# Building a nanobody against ribosome-binding factor A, one mutation at a time

Ribosome-binding factor A (RbfA) is a small bacterial protein that helps the small ribosomal subunit mature. The target here is a version from Alphaproteobacteria, and the binder is a nanobody, a single antibody domain that reaches its target mainly through three loops, CDR1 to CDR3. Every structure and every effect on binding described below was computed from models, and none has been tested in the laboratory.

Target sequence: MARKTNAPGLPSQRQLRAGELIRHAVSDILAREDLRDPDLVGVIVTVGEVRCSPDLRHANIFVSPLGDDSEAGRGKLAEALNRAAGFLRGRLGREIDMKFTPQLHFIADKSYDEATAIDRLLADPRVRRDLDPE

Starting nanobody: QVQLVESGGGLVQAGGSLRLSCAASGFLVRKVWMYWYRQAPGKEREWVAAISSGGSDTEYADSVKGRFTISRDNAKNTVYLQMNSLKPEDTAVYYCYVLMRRDYWGQGTQVTVSA

Computed backbone of the complex, before any changes:
Amino acid sequence: MARKTNAPGLPSQRQLRAGELIRHAVSDILAREDLRDPDLVGVIVTVGEVRCSPDLRHANIFVSPLGDDSEAGRGKLAEALNRAAGFLRGRLGREIDMKFTPQLHFIADKSYDEATAIDRLLADPRVRRDLDPE
Amino acid sequence: QVQLVESGGGLVQAGGSLRLSCAASGFLVRKVWMYWYRQAPGKEREWVAAISSGGSDTEYADSVKGRFTISRDNAKNTVYLQMNSLKPEDTAVYYCYVLMRRDYWGQGTQVTVSA
Repeated sequence: MARKTNAPGLPSQRQLRAGELIRHAVSDILAREDLRDPDLVGVIVTVGEVRCSPDLRHANIFVSPLGDDSEAGRGKLAEALNRAAGFLRGRLGREIDMKFTPQLHFIADKSYDEATAIDRLLADPRVRRDLDPE
Repeated sequence: QVQLVESGGGLVQAGGSLRLSCAASGFLVRKVWMYWYRQAPGKEREWVAAISSGGSDTEYADSVKGRFTISRDNAKNTVYLQMNSLKPEDTAVYYCYVLMRRDYWGQGTQVTVSA
């Protein structure tokens, strides 16, 4: 079965709106805060998507470093941001008007979720030959 | 490819116990928060329990605290929901859920608690 499992549920409008609020706020926080983690010094963080759990208690924040398209660089950034997640959550709670400030979990990102899945399929050696039908 | 497959549901009398399993593939359960939700007929899907990526934090809806325990087995890449002291109002389809770039839900497993 394809990506959406057989469970009900696209994210609710509430989840989508919360994700957008958090994406904006976290982007602003990361742009202005002087984080001291050596793996974050001098790193410009691009915040891609933010996806909230249905109860809005958790937010997955997809991130990448500007100008570094390596998998290792994206992973290193995510790990560093997760070490700072408590601090960033504190800042986020001051920035947004939500009843409950979600816990933050940073995940290494690519530009597009579905494009990334398709790109991984296309890069698989077992699949690449089958993509030139003509 | 991410998949979640629940099992362990069934019919049980009030006061009884069941253990649900959620076998995950395409990702490691130890690296993400994992969740159980449930949906009773005619009701909205509601959160039941969550377990942190580190495994040290668990959270429960008030209606199940003290009766349900979420746990995981990293070697089997599986999350569990131990349900004790079951009540008829616990009757629902139970879903395993993970939040990553996309929402992923299992197919669900039916739990029916008879009076």

Residues are numbered sequentially along each chain, so antibody numbering schemes will not match.

In its starting pose, the nanobody leaned on the target mostly through CDR3. Its Leu99 packed against the target's Arg51, Cys52, Ser53 and Asn60, and its backbone hydrogen-bonded to Asn60. Arg101 reached a cluster of target acids, Arg102 formed a salt bridge with Glu114, and Asp103 hydrogen-bonded to Gln15. Tyr97 sat against Ser53 and Pro54. From CDR1, Tyr35 covered His58. Two framework residues helped at the edge: Trp105 against Ala7 and Pro54, and Gln107 through a backbone hydrogen bond to Asn6.

Each step below changed the working design, meaning the best-ranked design up to that point.

## Step 1: D103R

The first mutation replaced Asp103, in CDR3, with arginine. The aspartate had hydrogen-bonded to the target's Gln15.

The variant ranked worse than the starting design, which remained the working design. The model did not settle on a reliable placement for Arg103, so there are no new contacts to read. A long, positively charged side chain was probably a poor substitute for a short acid here.

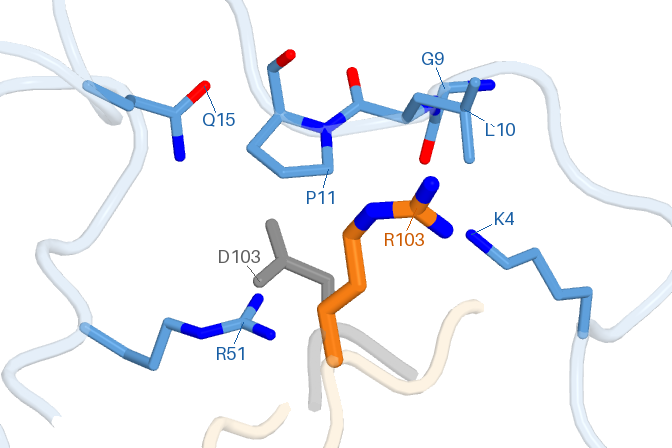
Close-up of D103R laid onto the earlier pose, with the old side chain in gray, the new one in orange and target residues, including Gln15 and Arg51, in blue. These views use one predicted model apiece and draw its polar contacts as dashes; some don't hold up in repeat predictions, and the text doesn't count them.

## Step 2: W33L

This mutation changed Trp33, in CDR1, to leucine. The tryptophan had no steady contact with the target.

W33L was predicted to impair binding, and the working design stayed as it was. Leu33 had no dependable modeled position, and the old contacts do not explain the loss. The change did remove a large aromatic side chain, which may have mattered indirectly.

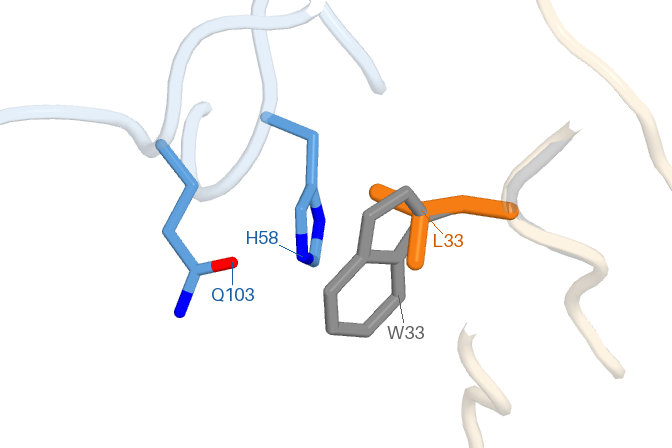
Close-up of W33L laid onto the earlier pose, with the target's His58 and Gln103.

## Step 3: R101F

Here Arg101, in CDR3, became phenylalanine. The arginine had formed salt bridges with the target's Glu49, Asp109 and Asp113, packed against Phe62 and hydrogen-bonded to the backbone of Lys110. Its own backbone had hydrogen-bonded to Arg51.

Predicted affinity was essentially unchanged, so the mutation was not carried forward. The nanobody shifted, and Phe101 settled against Thr116, Asp119, Arg120 and Ala123. The binder's Lys31 gained a salt bridge with Asp109, while Trp33 packed against Asn82. These new contacts may have offset the lost charge pairing.

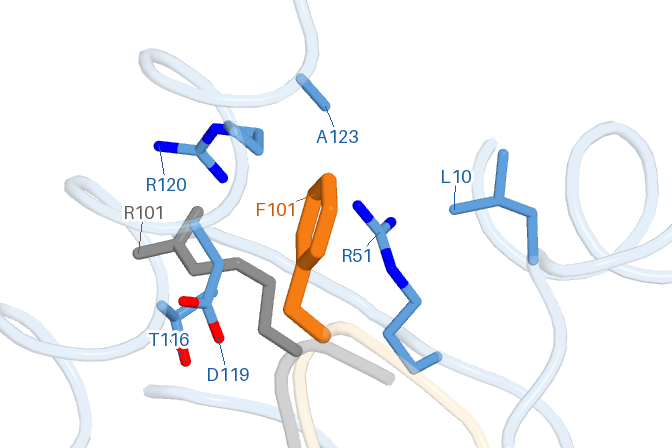
Close-up of R101F, with the old binder laid onto the new pose, near the target's Arg51, Thr116, Asp119, Arg120 and Ala123.

## Step 4: W33Q

Trp33 was mutated again, this time to glutamine. In the working design it still had no steady target contact.

The variant ranked worse and was set aside. As with leucine, the model gave no trustworthy placement for the new side chain. Glutamine is polar and leucine is not, so polarity alone is unlikely to be the issue; both lack tryptophan's broad aromatic surface.

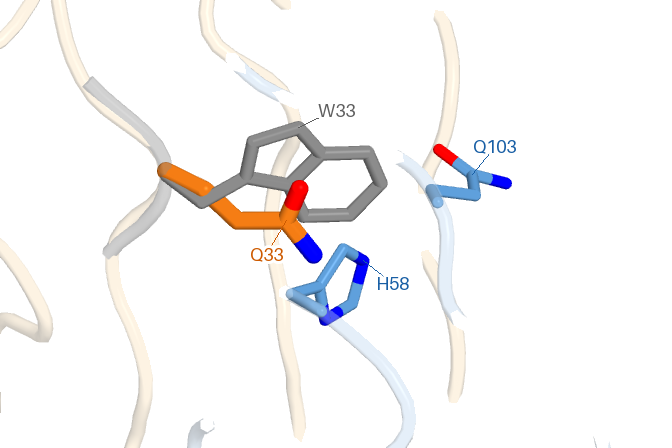
Close-up of W33Q laid onto the earlier pose, with the target's His58 and Gln103.

## Step 5: K31G

This mutation replaced Lys31, in CDR1, with glycine, which has no side chain beyond a hydrogen. The lysine had made no steady contact with the target.

The change was predicted to be harmless, but it brought no gain, and the working design kept its lysine. In a shifted pose, Gly31 only grazed Ile107. Elsewhere, Tyr35 gained a hydrogen bond to Asn60, and Trp105 packed against Gly9. With no steady contact to lose, a neutral result is unsurprising.

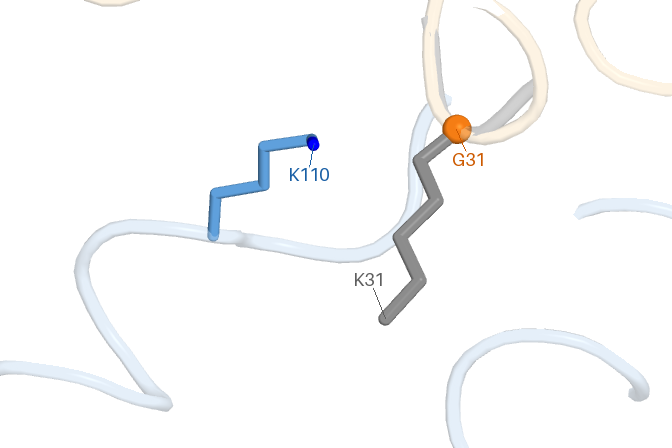
Close-up of K31G, with the old binder laid onto the new pose, near the target's Lys110.

## Step 6: D103Q

Asp103 was changed to glutamine. As before, the residue being replaced hydrogen-bonded to the target's Gln15.

D103Q was predicted to improve binding and was carried forward into the working design. Gln103 kept the hydrogen bond to Gln15 and added one to the backbone of Leu10. It also packed against Gly9, and the two residues' backbones hydrogen-bonded to each other. A neutral amide, able both to give and to accept hydrogen bonds, probably suits this polar stretch of loop.

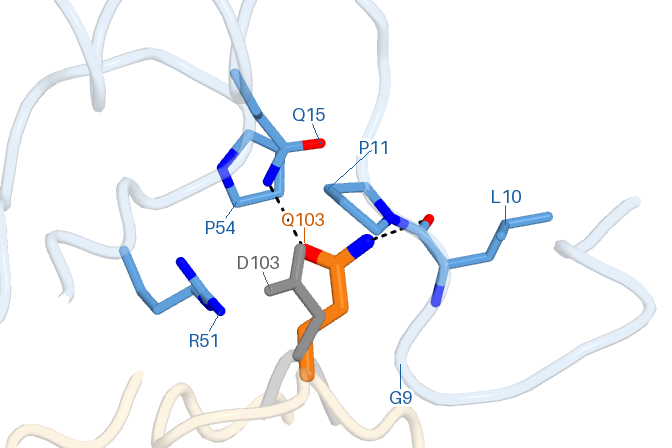
Close-up of D103Q, with target residues including Gly9, Leu10, Pro11 and Gln15.

## Step 7: L28T

The next mutation swapped Leu28, in CDR1, for threonine. The leucine had no steady contact with the target.

The variant ranked level with the working design, which was left unchanged. Thr28 made no steady contact either, so this position appears to lie outside the working interface.

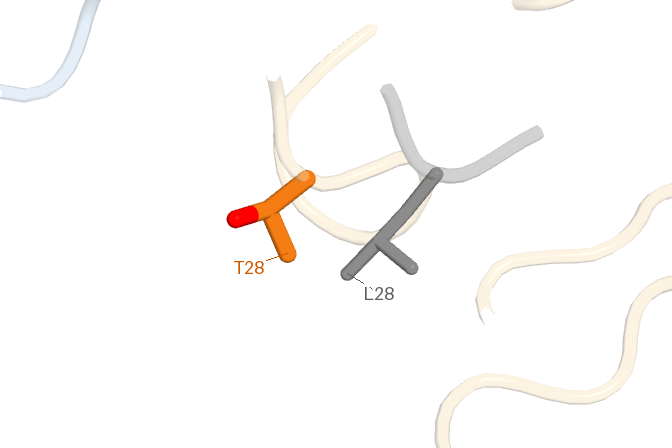
Close-up of L28T, where no target residue is close enough to be drawn.

## Step 8: Y104I

Tyr104, in CDR3, became isoleucine. In the working design the tyrosine packed against the target's Pro8.

Predicted affinity decreased, and the tyrosine was kept. The pose moved, and Ile104 had no steady target contact. Losing an aromatic ring that had rested against a proline is a plausible cause.

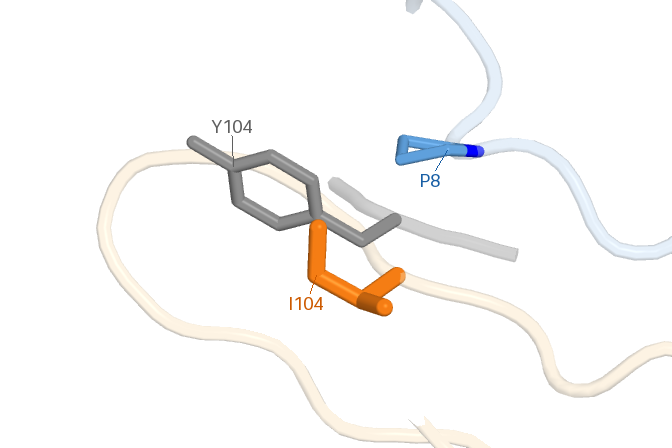
Close-up of Y104I, with the target's Pro8.

## Step 9: Y97T

This mutation changed Tyr97, in CDR3, to threonine. The tyrosine had packed against the target's Ser53 and Pro54.

Binding was predicted to be about as strong as before, so the working design did not change. Thr97 lost both contacts, and the pose shifted. Arg101 came away from Phe62, Gln103 lost its bond to Gln15, and Trp105 left Pro54. In return, Trp33 packed against Asn82 and hydrogen-bonded to the backbone of Phe106, while Tyr35 hydrogen-bonded to His105. The gains may have balanced the losses.

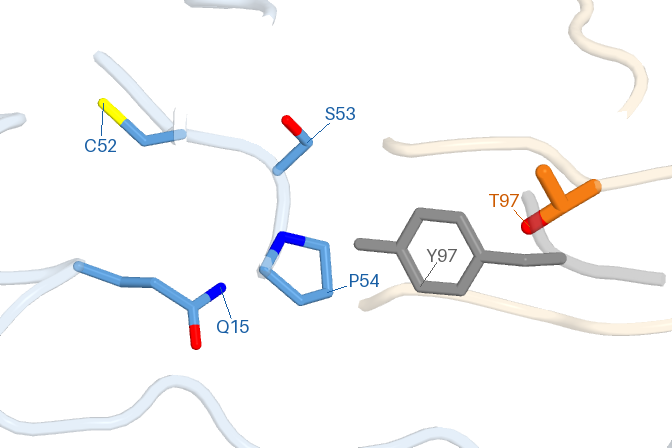
Close-up of Y97T, with the target's Gln15, Cys52, Ser53 and Pro54.

## Step 10: Y97S

Tyr97 was then mutated to serine. It was the same tyrosine, packed against the target's Ser53 and Pro54.

This variant ranked far worse and was dropped. The model found no reliable arrangement for Ser97. Serine and threonine are both small and carry a hydroxyl, so the loss of the ring cannot by itself explain why their results differed so much.

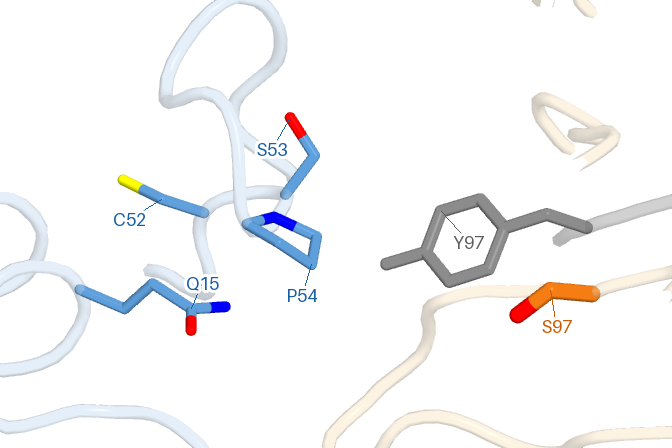
Close-up of Y97S, with the target's Gln15, Cys52, Ser53 and Pro54.

## Step 11: V32W

Val32, in CDR1, was replaced with tryptophan. The valine had made no steady target contact.

V32W ranked better and joined D103Q in the working design. After a shift in pose, Trp32 packed against the target's Phe62 and Ile107, and neighboring Trp33 gained a hydrogen bond to His105. A large aromatic side chain probably covers this greasy patch better than a small valine.

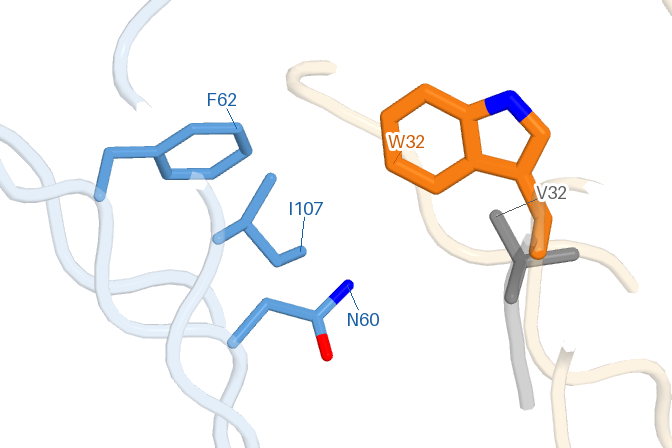
Close-up of V32W, with the target's Asn60, Phe62 and Ile107.

## Step 12: E59N, L99W and Y104F

Three mutations came together. Glu59, in CDR2, became asparagine; it had hydrogen-bonded to the target's His58. Leu99 became tryptophan; it had packed against Arg51, Cys52, Ser53 and Asn60, with a backbone hydrogen bond to Asn60. Tyr104, packed against Pro8, became phenylalanine.

The combination was predicted to be severely harmful, and none of it was kept. No new side chain had a dependable placement. Because the three changed at once, the damage cannot be assigned to any one of them.

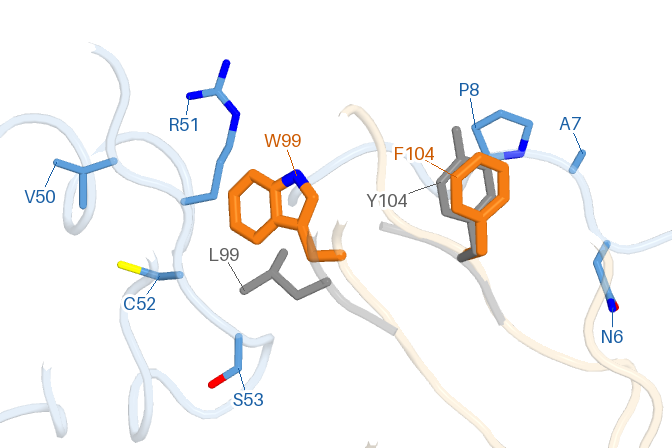
Close-up of L99W and Y104F laid onto the earlier pose, with target residues including Pro8, Arg51, Cys52 and Ser53.

## Step 13: Y104L

Tyr104 was changed on its own, to leucine. The tyrosine still packed against the target's Pro8.

The variant ranked worse, and Tyr104 stayed. Leu104 kept the contact with Pro8, so touching that proline was evidently not enough. An aromatic ring may simply serve better there than a branched aliphatic chain.

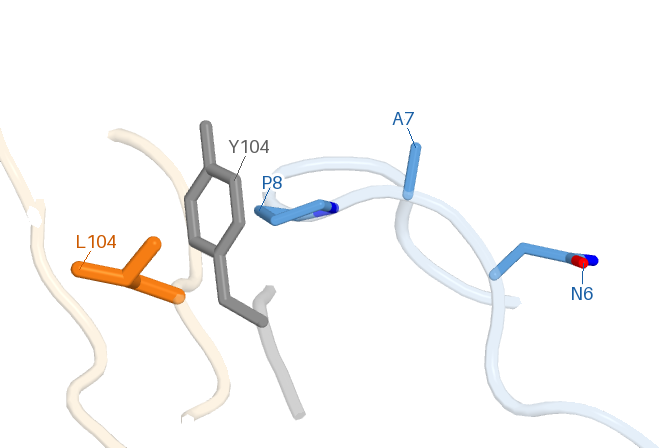
Close-up of Y104L, with the target's Asn6, Ala7 and Pro8.

## Step 14: E59H

Glu59 was mutated to histidine. The glutamate had hydrogen-bonded to the target's His58.

Predicted affinity dropped sharply, and the glutamate was retained. His59 lost the bond to His58 and only brushed the target's Gln103. Replacing an acid with a second histidine probably removed a good partner for His58.

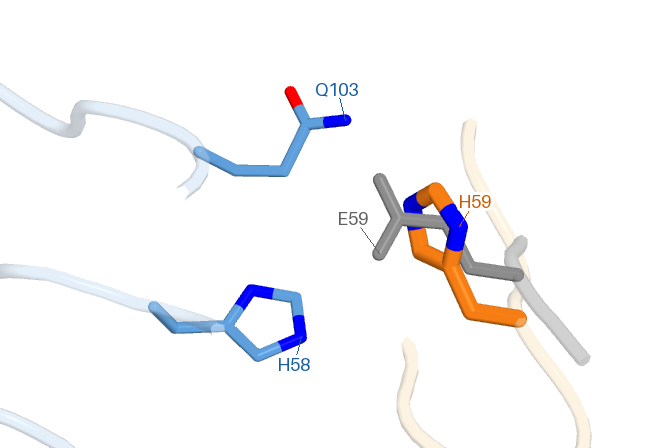
Close-up of E59H, with the target's His58 and Gln103.

## Step 15: Q103E

The binder's Gln103, introduced in step 6, was changed to glutamate. It had bonded to Gly9 backbone to backbone, packed against that glycine, and hydrogen-bonded to Gln15 and the backbone of Leu10.

This change was predicted to impair binding, so the glutamine remained. Glu103 kept its contacts with Gly9 and Gln15 but lost the hydrogen bond to Leu10, and Leu99 lost its packing against Ser53. Swapping the neutral amide for a negative charge likely cost that extra bond.

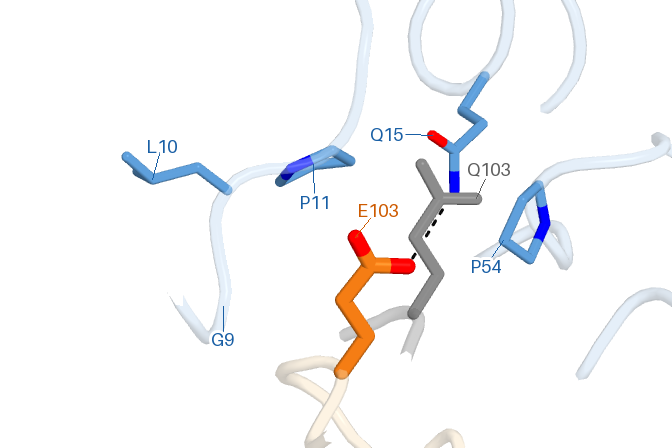
Close-up of Q103E, with the target's Gly9, Leu10, Pro11, Gln15 and Pro54.

## Step 16: S53P, L99I and R102N

Three mutations again arrived together. The binder's Ser53, in CDR2, became proline; it had no steady target contact. Leu99, against Arg51, Cys52, Ser53 and Asn60, became isoleucine. Arg102, which packed against Pro8 in the working design, became asparagine.

The trio ranked better, and all three were carried forward. Pro53 packed against His105. Ile99 touched Pro11 and Arg51 and kept its backbone hydrogen bond to Asn60, while Asn102 covered Pro8 and Gly9. Tyr35 gained packing against the target's Ser53, though Trp33 lost its hydrogen bond to His105. The contacts fit a gain, but cannot show which mutation produced it.

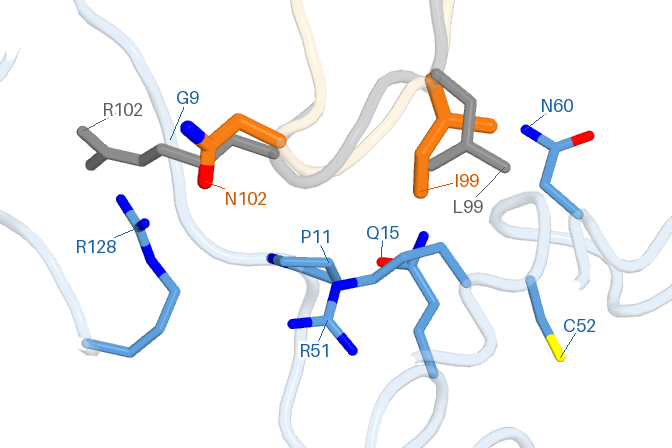
Close-up of L99I and R102N, with target residues including Gly9, Pro11, Arg51 and Asn60.

## Step 17: P53L, I99S and N102F

The same three positions changed once more. Pro53, packed against His105, became leucine. Ile99, against Pro11 and Arg51 with its backbone bonded to Asn60, became serine. Asn102, against Pro8 and Gly9, became phenylalanine.

The set was predicted to weaken binding and was not adopted. Leu53 made only glancing contacts, Ser99 kept just the backbone hydrogen bond, and Phe102 moved onto Gly9 and Leu10. In the shifted pose, Trp33 left His58, Tyr35 left Ser53 and Tyr37 left Pro54. A new salt bridge from Lys31 to Glu71 evidently did not compensate. Less packing overall may be the reason, but the three effects cannot be separated.

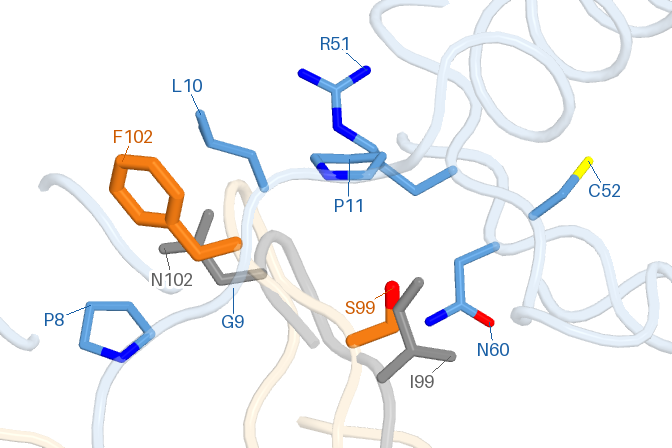
Close-up of I99S and N102F, with target residues including Pro8, Gly9, Leu10, Pro11 and Arg51.

## The final design

The design from step 16 finished as the overall best, combining V32W, S53P, L99I, R102N and D103Q. It is predicted to bind far better than the starting nanobody.

Final nanobody: QVQLVESGGGLVQAGGSLRLSCAASGFLVRKWWMYWYRQAPGKEREWVAAISPGGSDTEYADSVKGRFTISRDNAKNTVYLQMNSLKPEDTAVYYCYVIMRNQYWGQGTQVTVSA

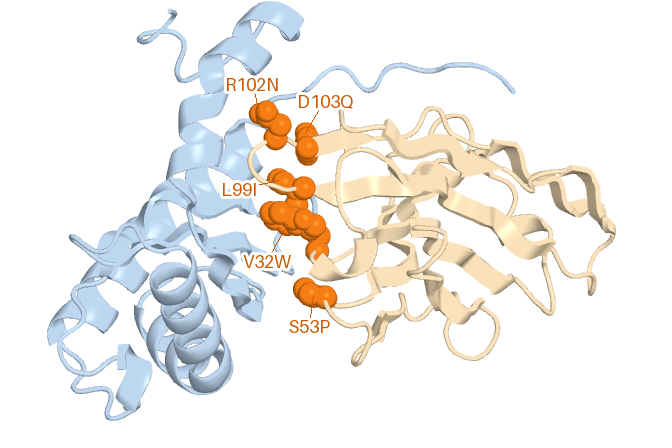
The whole final complex, with the target in pale blue, the binder in pale orange and the side chains that differ from the start as orange spheres.

## What this target wants from a binder

The predictions favor a CDR3 that follows the target's loop from Pro8 to Pro11. Position 103 wants a neutral side chain that can hydrogen-bond: glutamine ranked above aspartate, while arginine and glutamate both ranked worse than the residues they replaced. Position 104 favors tyrosine against Pro8; isoleucine and leucine were both worse, and phenylalanine was tried only in a group.

In CDR1, a broad aromatic at position 32 suits the patch formed by Phe62 and Ile107. Trp33 is also best kept, since neither leucine nor glutamine could replace it. In CDR2, an acid at position 59 is favored opposite His58. Histidine there was strongly harmful, and asparagine appeared only in a harmful trio.

Some lessons are looser. Proline at 53, isoleucine at 99 and asparagine at 102 worked as a set, with their separate contributions unknown. Arg101 pairs well with Glu49 and Asp109, yet phenylalanine ranked about the same in a shifted pose. At position 97, tyrosine is the safer choice, because threonine was tolerated but serine was not. Positions 28 and 31 tolerated the one change tried at each, so they look like poor places to seek large gains.